Researcher: How does a nanobody grip a surface where exposed hydrophobic side chains lie among charges of both signs? That is the problem at this helix and its flanking loops in a thermonuclease family protein from Sphingorhabdus soli.

The target is: MLAASLVACAAVSPTTRDREPLSACSVTDGDTLRCQDERVRLLGIDAPEMPGHCRQDRTCVEGDPLESKLALEQAIAQKRLTIERVAKDRYGRTLALVFADKQDVSCILLAGGYAVYVERWDNGRRIHNDCPAAAQ

The starting nanobody is: QVQLVESGGGLVQAGGSLRLSCAASGITLSDSDTGWYRQAPGKERELVAGIDDDDGSTYYADSVKGRFTISRDNAKNTVYLQMNSLKPEDTAVYYCAAIKSGIDPRAYWGQGTQVTVSS

Computed backbone of the complex, before any changes:
Amino acid sequence: MLAASLVACAAVSPTTRDREPLSACSVTDGDTLRCQDERVRLLGIDAPEMPGHCRQDRTCVEGDPLESKLALEQAIAQKRLTIERVAKDRYGRTLALVFADKQDVSCILLAGGYAVYVERWDNGRRIHNDCPAAAQ
Amino acid sequence: QVQLVESGGGLVQAGGSLRLSCAASGITLSDSDTGWYRQAPGKERELVAGIDDDDGSTYYADSVKGRFTISRDNAKNTVYLQMNSLKPEDTAVYYCAAIKSGIDPRAYWGQGTQVTVSS
Repeated sequence: MLAASLVACAAVSPTTRDREPLSACSVTDGDTLRCQDERVRLLGIDAPEMPGHCRQDRTCVEGDPLESKLALEQAIAQKRLTIERVAKDRYGRTLALVFADKQDVSCILLAGGYAVYVERWDNGRRIHNDCPAAAQ
Repeated sequence: QVQLVESGGGLVQAGGSLRLSCAASGITLSDSDTGWYRQAPGKERELVAGIDDDDGSTYYADSVKGRFTISRDNAKNTVYLQMNSLKPEDTAVYYCAAIKSGIDPRAYWGQGTQVTVSS
């Protein structure tokens, strides 16, 4: 109790799952943002890769990577952004849901065909719960 | 108003070279994703080379890698496609595209320039 109380507050604190304001974002590609110094990877989706970089198995996404990047730019442009941070990956990117005027941005990309759903990457089925029809 | 104007297309023999230019106005190419697309008769348009607006890195389709080089001259606001070791399969209309980021993101396209490679 004594040691757990002091250490648990620091050691057991989960990542914040509440939606927080997000600003100063630029789009890196169809599933990745840079917001200030934070790299944000959209949870549970995969976007087309640059030509000639698809080493393949089933996870290589068909499509135009510039078109996918533009779709993400359009989804967030002039919108109030919020983020729900879920985890960090081994490269230091924040795995998260991003909302534009309360719409899940991953759902926008999935519905438009600019990304594909990857169930094993959808921690807690958060994307699926936001858009079950698009997240198939 | 954004305008992209391609030039440098033409007829060339297999093994030859051409350099395409895309001069931009109304958009700053150093702040934009840029790419060269091509469309051969009866085929879908494909991205063959591009420059990322974030870090300036370049990328190429496998069919042109090692033969084509994309570059940008920021002072002239112009992007180039150097095409070497041309093959008849490279015959297409080549389009320059630029993506304007910011408050109203959109893609802009040139009208295209014909490249014909004879055997």

Modeller: It has to cover the greasy patches while accommodating the charges. Every structure, gain, loss and tie here is a computed estimate, not a measurement. Numbering runs sequentially along each chain, without an antibody scheme. Changes are always in the binder, and each round is compared with the parent, the best design so far.

Researcher: Round 1 makes D52L and I103Y. In CDR2, Asp52 forms a salt bridge with target Lys69; in CDR3, Ile103 rests against target Gln78 and makes a backbone hydrogen bond to it. What happens?

Modeller: The pair scores above the start and becomes the parent. Leu52 trades the bridge for packing on target Met50, while Tyr103 keeps the old contacts and adds a side-chain hydrogen bond. Binder Asp53 also no longer sits near the like-charged target Glu73. Any of these could contribute.

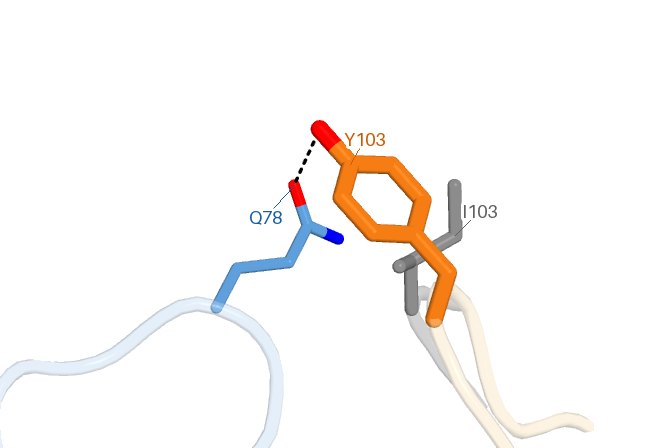
I103Y beside target Gln78, with the old side chain gray, the new one orange and target residues blue. In every panel, a dashed line is a polar contact in that particular model; the text goes by what most predictions agree on, which may be fewer bonds.

Researcher: Round 2 brings D54E, Y59W and D104N. Asp54 has no lasting contact, CDR2's Tyr59 lies on target Met50, Pro51 and Pro65, and Asp104 grazes target Gln78.

Modeller: This scores above the parent, so all three carry forward. The contact partners stay the same. Tryptophan's broader ring may cover that nonpolar patch better, though its share cannot be separated.

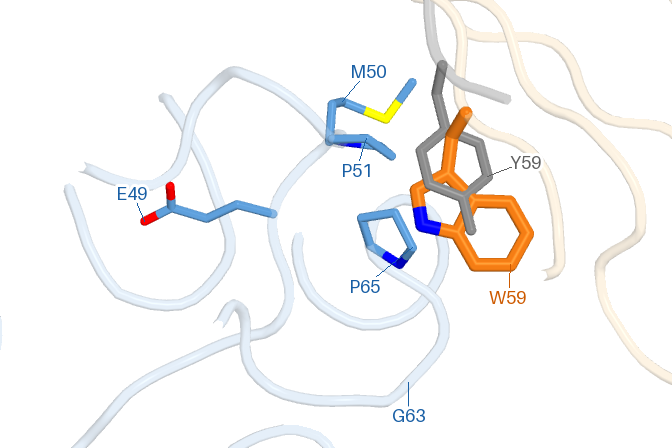
Y59W with target Glu49, Met50, Pro51, Gly63 and Pro65.

Researcher: What about G35S in round 3? This CDR1 glycine only brushes target Leu66.

Modeller: It scores far below the parent. Serine also just brushes Leu66, but the pose shifts, and binder Asp33, Leu47 and Leu52 lose packing on target Leu66, Asp64 and Met50, respectively. There may be no room for a side chain here.

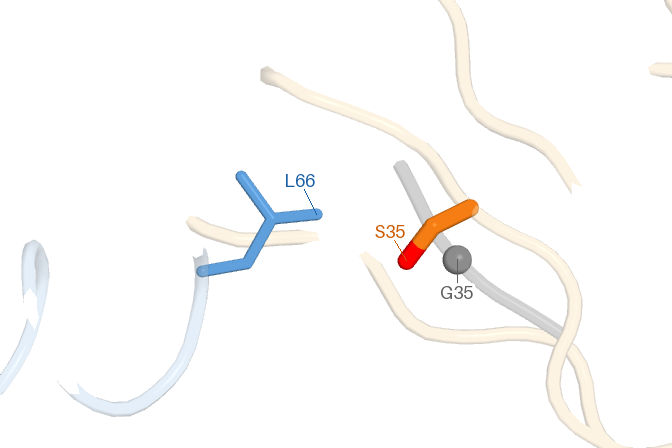
G35S next to target Leu66.

Researcher: Round 4 pairs S32A with W59Y. Ser32 has no regular partner, and Trp59 covers target Met50, Pro51 and Pro65.

Modeller: The result falls below the parent. Ala32 makes no steady contact, and Tyr59 keeps Met50 and Pro51 but swaps Pro65 for target Leu66. That fits a preference for tryptophan, although S32A could also matter.

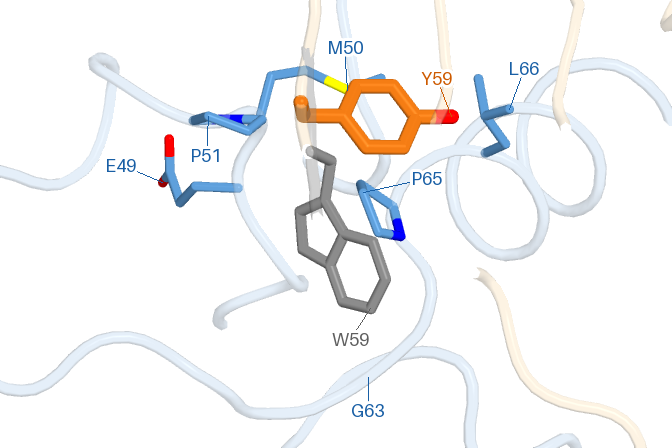
W59Y among target Met50, Pro51, Pro65 and Leu66.

Researcher: Round 5 is D53A. Asp53 originally paired with target Lys69, but has no stable contact in this parent.

Modeller: Alanine scores above the parent and is kept. It has no stable contact either, so contacts don't explain the gain. Perhaps it helps to shed an unpaired charge beside a partly acidic surface.

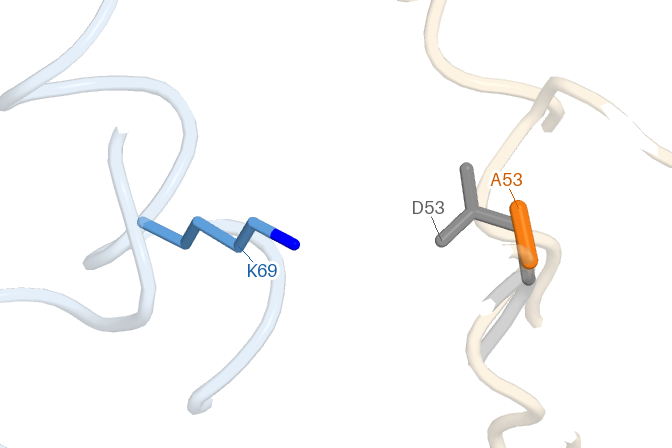
D53A with target Lys69.

Researcher: And E54D in round 6, where Glu54 holds nothing steadily on the target?

Modeller: The score is about level, so Glu54 stays. Aspartate finds no partner either, which suggests D54E contributed little earlier.

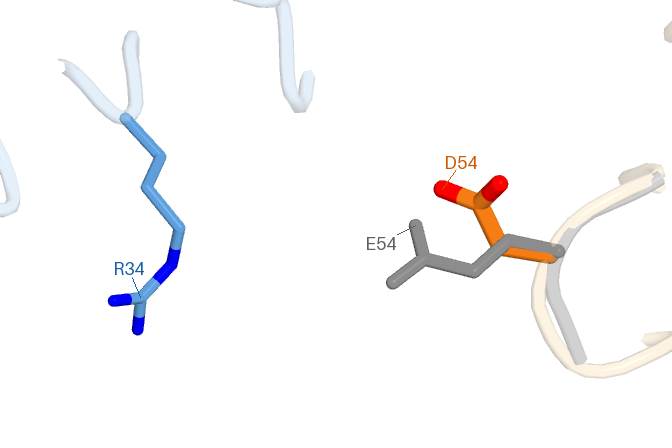
E54D with target Arg34.

Researcher: Round 7 combines Y103F, N104E and P105D. Tyr103 hydrogen-bonds and packs with target Gln78, which Asn104 skims. Pro105 sits against target Glu73, Gln74 and Ala77, with a backbone hydrogen bond to Gln74.

Modeller: Together they score far below the parent, and no reliable pose emerges. Adding acids near Glu73 while removing proline's constraint on the loop is a plausible cause, but no single change can be blamed.

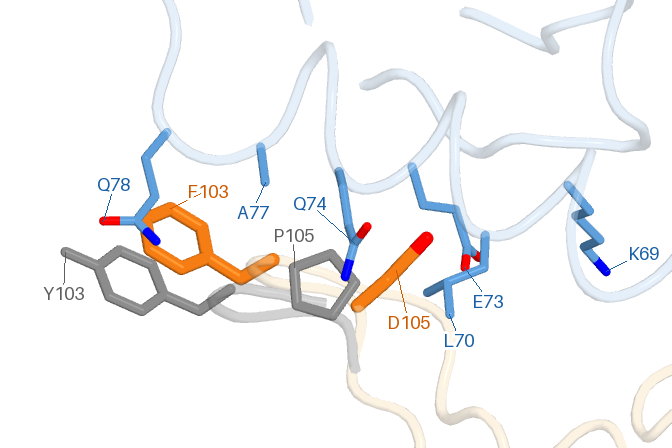
Y103F and P105D laid onto the parent's pose, near target Glu73, Gln74, Ala77 and Gln78.

Researcher: Round 8 tries L52V, G102K and Y103F. Leu52 leans on target Met50, Gly102 grazes target Ala77, and Tyr103 engages target Gln78 through backbone and side chain.

Modeller: This lands below the parent. Val52 still reaches Met50, Lys102 finds no lasting partner, and Phe103 loses the side-chain hydrogen bond but keeps the rest. The cost could lie in that bond, the smaller valine or the lost glycine flexibility.

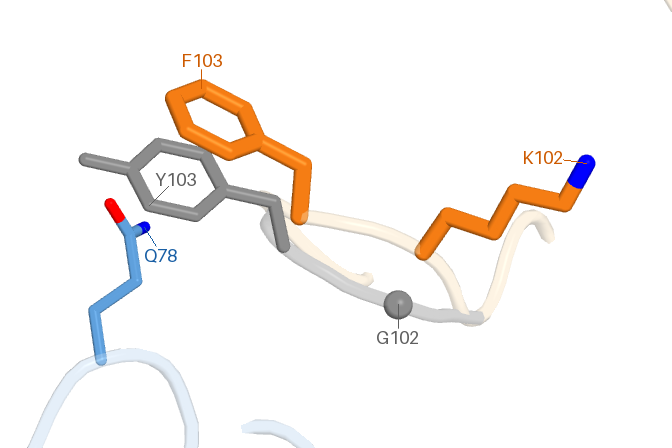
Y103F and G102K with target Gln78.

Researcher: Round 9 has L52S, P105A and R106Q. Leu52 contacts target Met50, Pro105 spans target Glu73, Gln74 and Ala77, and Arg106 lightly touches target Leu70 and Gln74.

Modeller: It scores below the parent. Ser52 scarcely reaches Met50, Ala105 keeps the backbone bond but packs only against Glu73, and Gln106 remains peripheral. Binder Gly102 and Asn104 gain hydrogen bonds, while Tyr103 loses its side-chain bond and Ile99 leaves target Leu66. The new bonds apparently cannot repay the lost packing.

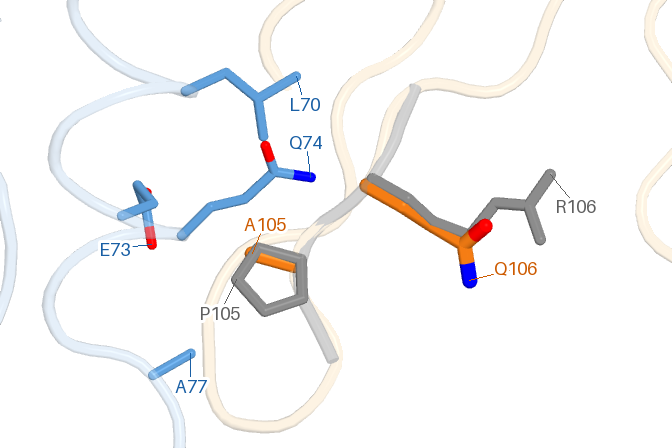
P105A and R106Q with target Leu70, Glu73, Gln74 and Ala77.

Researcher: Round 10 is P105Y alone, replacing the ring that rests on target Glu73, Gln74 and Ala77.

Modeller: The score drops far below the parent's, with no trustworthy pose. Since alanine still allowed docking, tyrosine is probably too bulky for this spot against the helix.

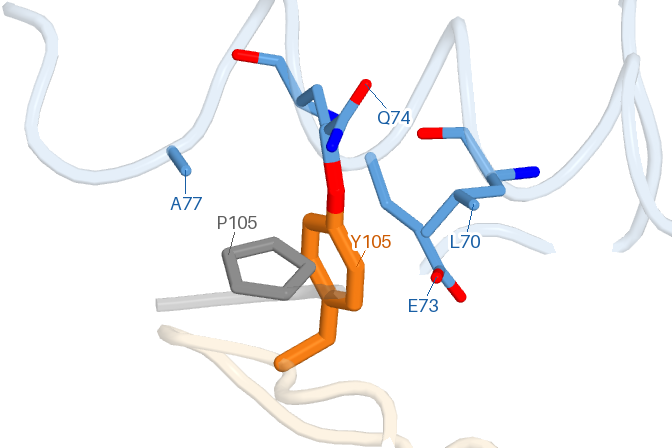
P105Y with target Leu70, Glu73, Gln74 and Ala77.

Researcher: How does I99K fare in round 11? Ile99, in CDR3, nestles against target Leu66 and Leu70.

Modeller: Lysine scores below the parent. It still contacts both leucines but gains no salt bridge, so it likely brings a charge onto a hydrophobic patch without compensation.

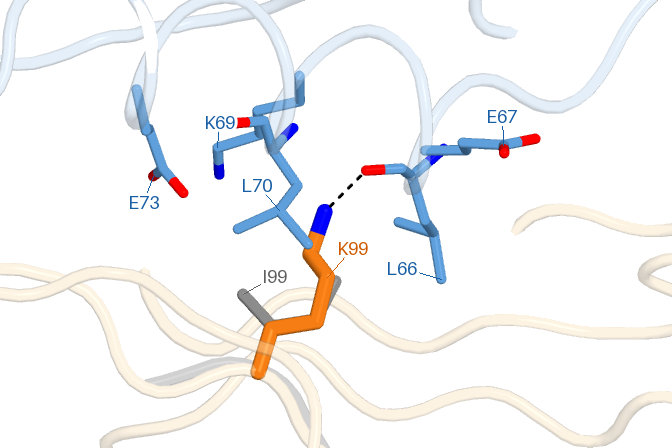
I99K with target Leu66, Glu67, Lys69, Leu70 and Glu73.

Researcher: Round 12 joins D33W and W59N. Asp33, in CDR1, forms a salt bridge with target Lys69, and Trp59 lies over target Met50, Pro51 and Pro65.

Modeller: They score far below the parent, and the docking is uncertain. One removes a charge pair and the other a broad nonpolar face; either might be enough.

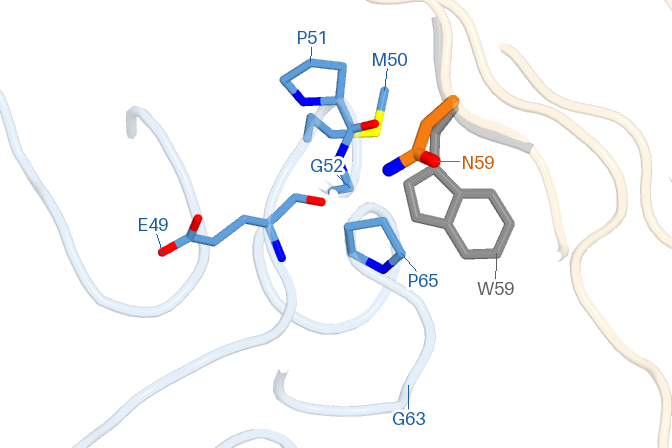
W59N laid onto the parent's pose, near target Met50, Pro51 and Pro65.

Researcher: Round 13 makes T34S, G50A and I51L. Thr34 just reaches target Leu66, Ile51 just reaches target Met50, and Gly50 brushes both.

Modeller: The variant roughly ties with the parent, which stays. Ala50 now packs against Leu66, Ser34 remains marginal, and Leu51 has no steady contact. These modest changes seem tolerated, or their effects cancel.

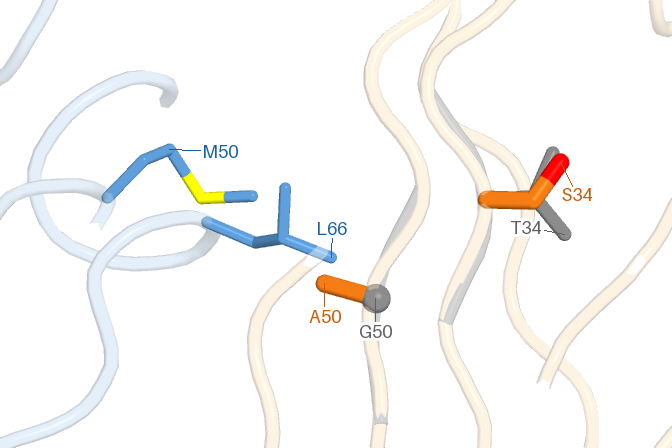
G50A and T34S with target Met50 and Leu66.

Researcher: Round 14 is Y103Q. Tyr103 packs against target Gln78 and hydrogen-bonds to it through backbone and side chain.

Modeller: Glutamine scores about the same, and the parent is retained. Only the backbone bond survives, so tyrosine's extra contacts appear dispensable. That weakens the case for its hydroxyl explaining rounds 1 and 8.

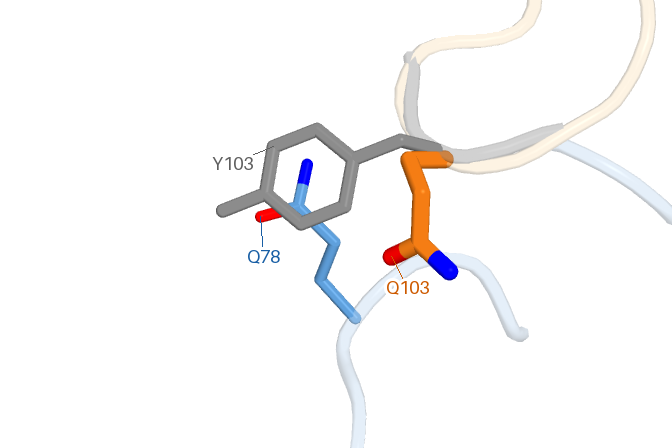
Y103Q beside target Gln78.

Researcher: Round 15 brings P105T, R106K and A107P. Pro105 lies on target Glu73, Gln74 and Ala77; Arg106 skims target Leu70 and Gln74, and Ala107 skims Leu70.

Modeller: This ends far below the parent, without a dependable pose. Removing one proline and adding another may reshape CDR3, though the effects are entangled.

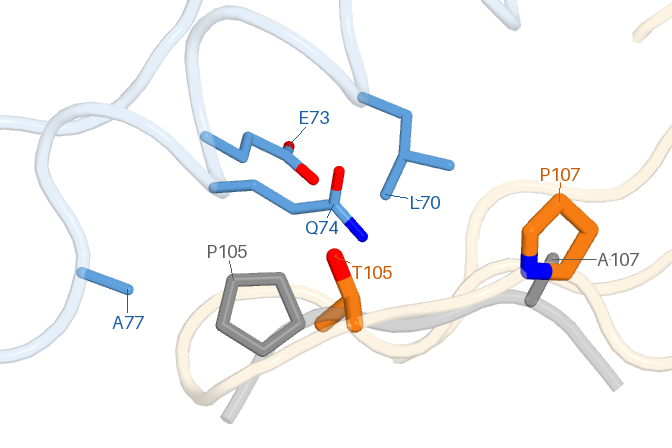
P105T and A107P with target Leu70, Glu73, Gln74 and Ala77.

Researcher: Round 16 combines D33N, S57D and N104Q. Asp33 pairs with target Lys69, while Ser57 and Asn104 graze target Met50 and Gln78, respectively.

Modeller: These score far below the parent, and the binder cannot be placed with confidence. Asparagine keeps aspartate's shape without its charge, which points to the salt bridge, but the new acid near Met50 could also hurt.

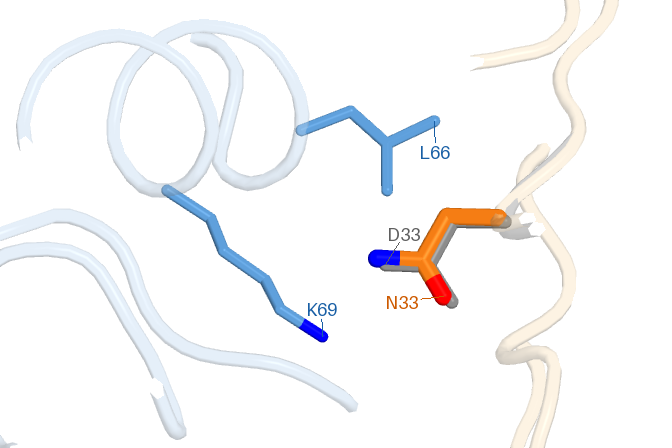
D33N laid onto the parent's pose, with target Leu66 and Lys69.

Researcher: Which design is best overall?

Modeller: The parent from round 5, carrying D52L, D53A, D54E, Y59W, I103Y and D104N. It scores far above the start, with a confidently predicted interface.

Its sequence is: QVQLVESGGGLVQAGGSLRLSCAASGITLSDSDTGWYRQAPGKERELVAGILAEDGSTWYADSVKGRFTISRDNAKNTVYLQMNSLKPEDTAVYYCAAIKSGYNPRAYWGQGTQVTVSS

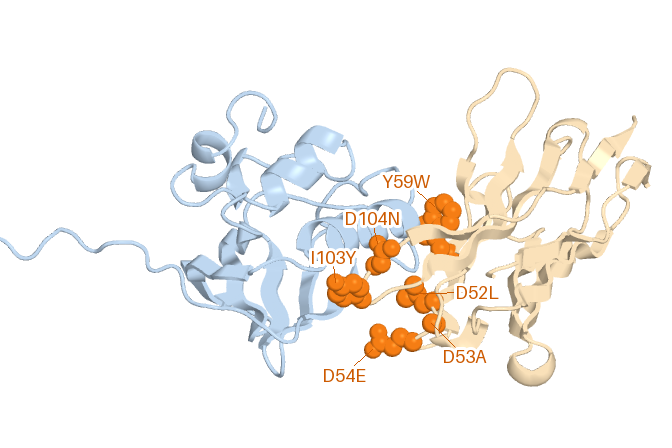
The final complex, with the target pale blue, the binder pale orange and side chains differing from the start as orange spheres.

Researcher: So what does this target want?

Modeller: The predictions favor nonpolar cover: binder Leu52 on target Met50, a broad aromatic at 59 over Met50, Pro51 and Pro65, and Ile99 on Leu66 and Leu70. Compact Pro105 suits the target helix, and Gly35 seems to leave necessary room.

Among polar contacts, they favor an acid at binder position 33 facing target Lys69, though it is never changed alone. At binder position 103, tyrosine and glutamine both serve, each keeping the backbone bond to target Gln78. Binder Ser101 bonds to target Glu73, and framework Tyr37 and Leu47 meet the target around Asp64, but these three are untested.

The predictions argue against serine at binder position 35, bulk at 105, lysine at 99 and an unpaired acid at 53.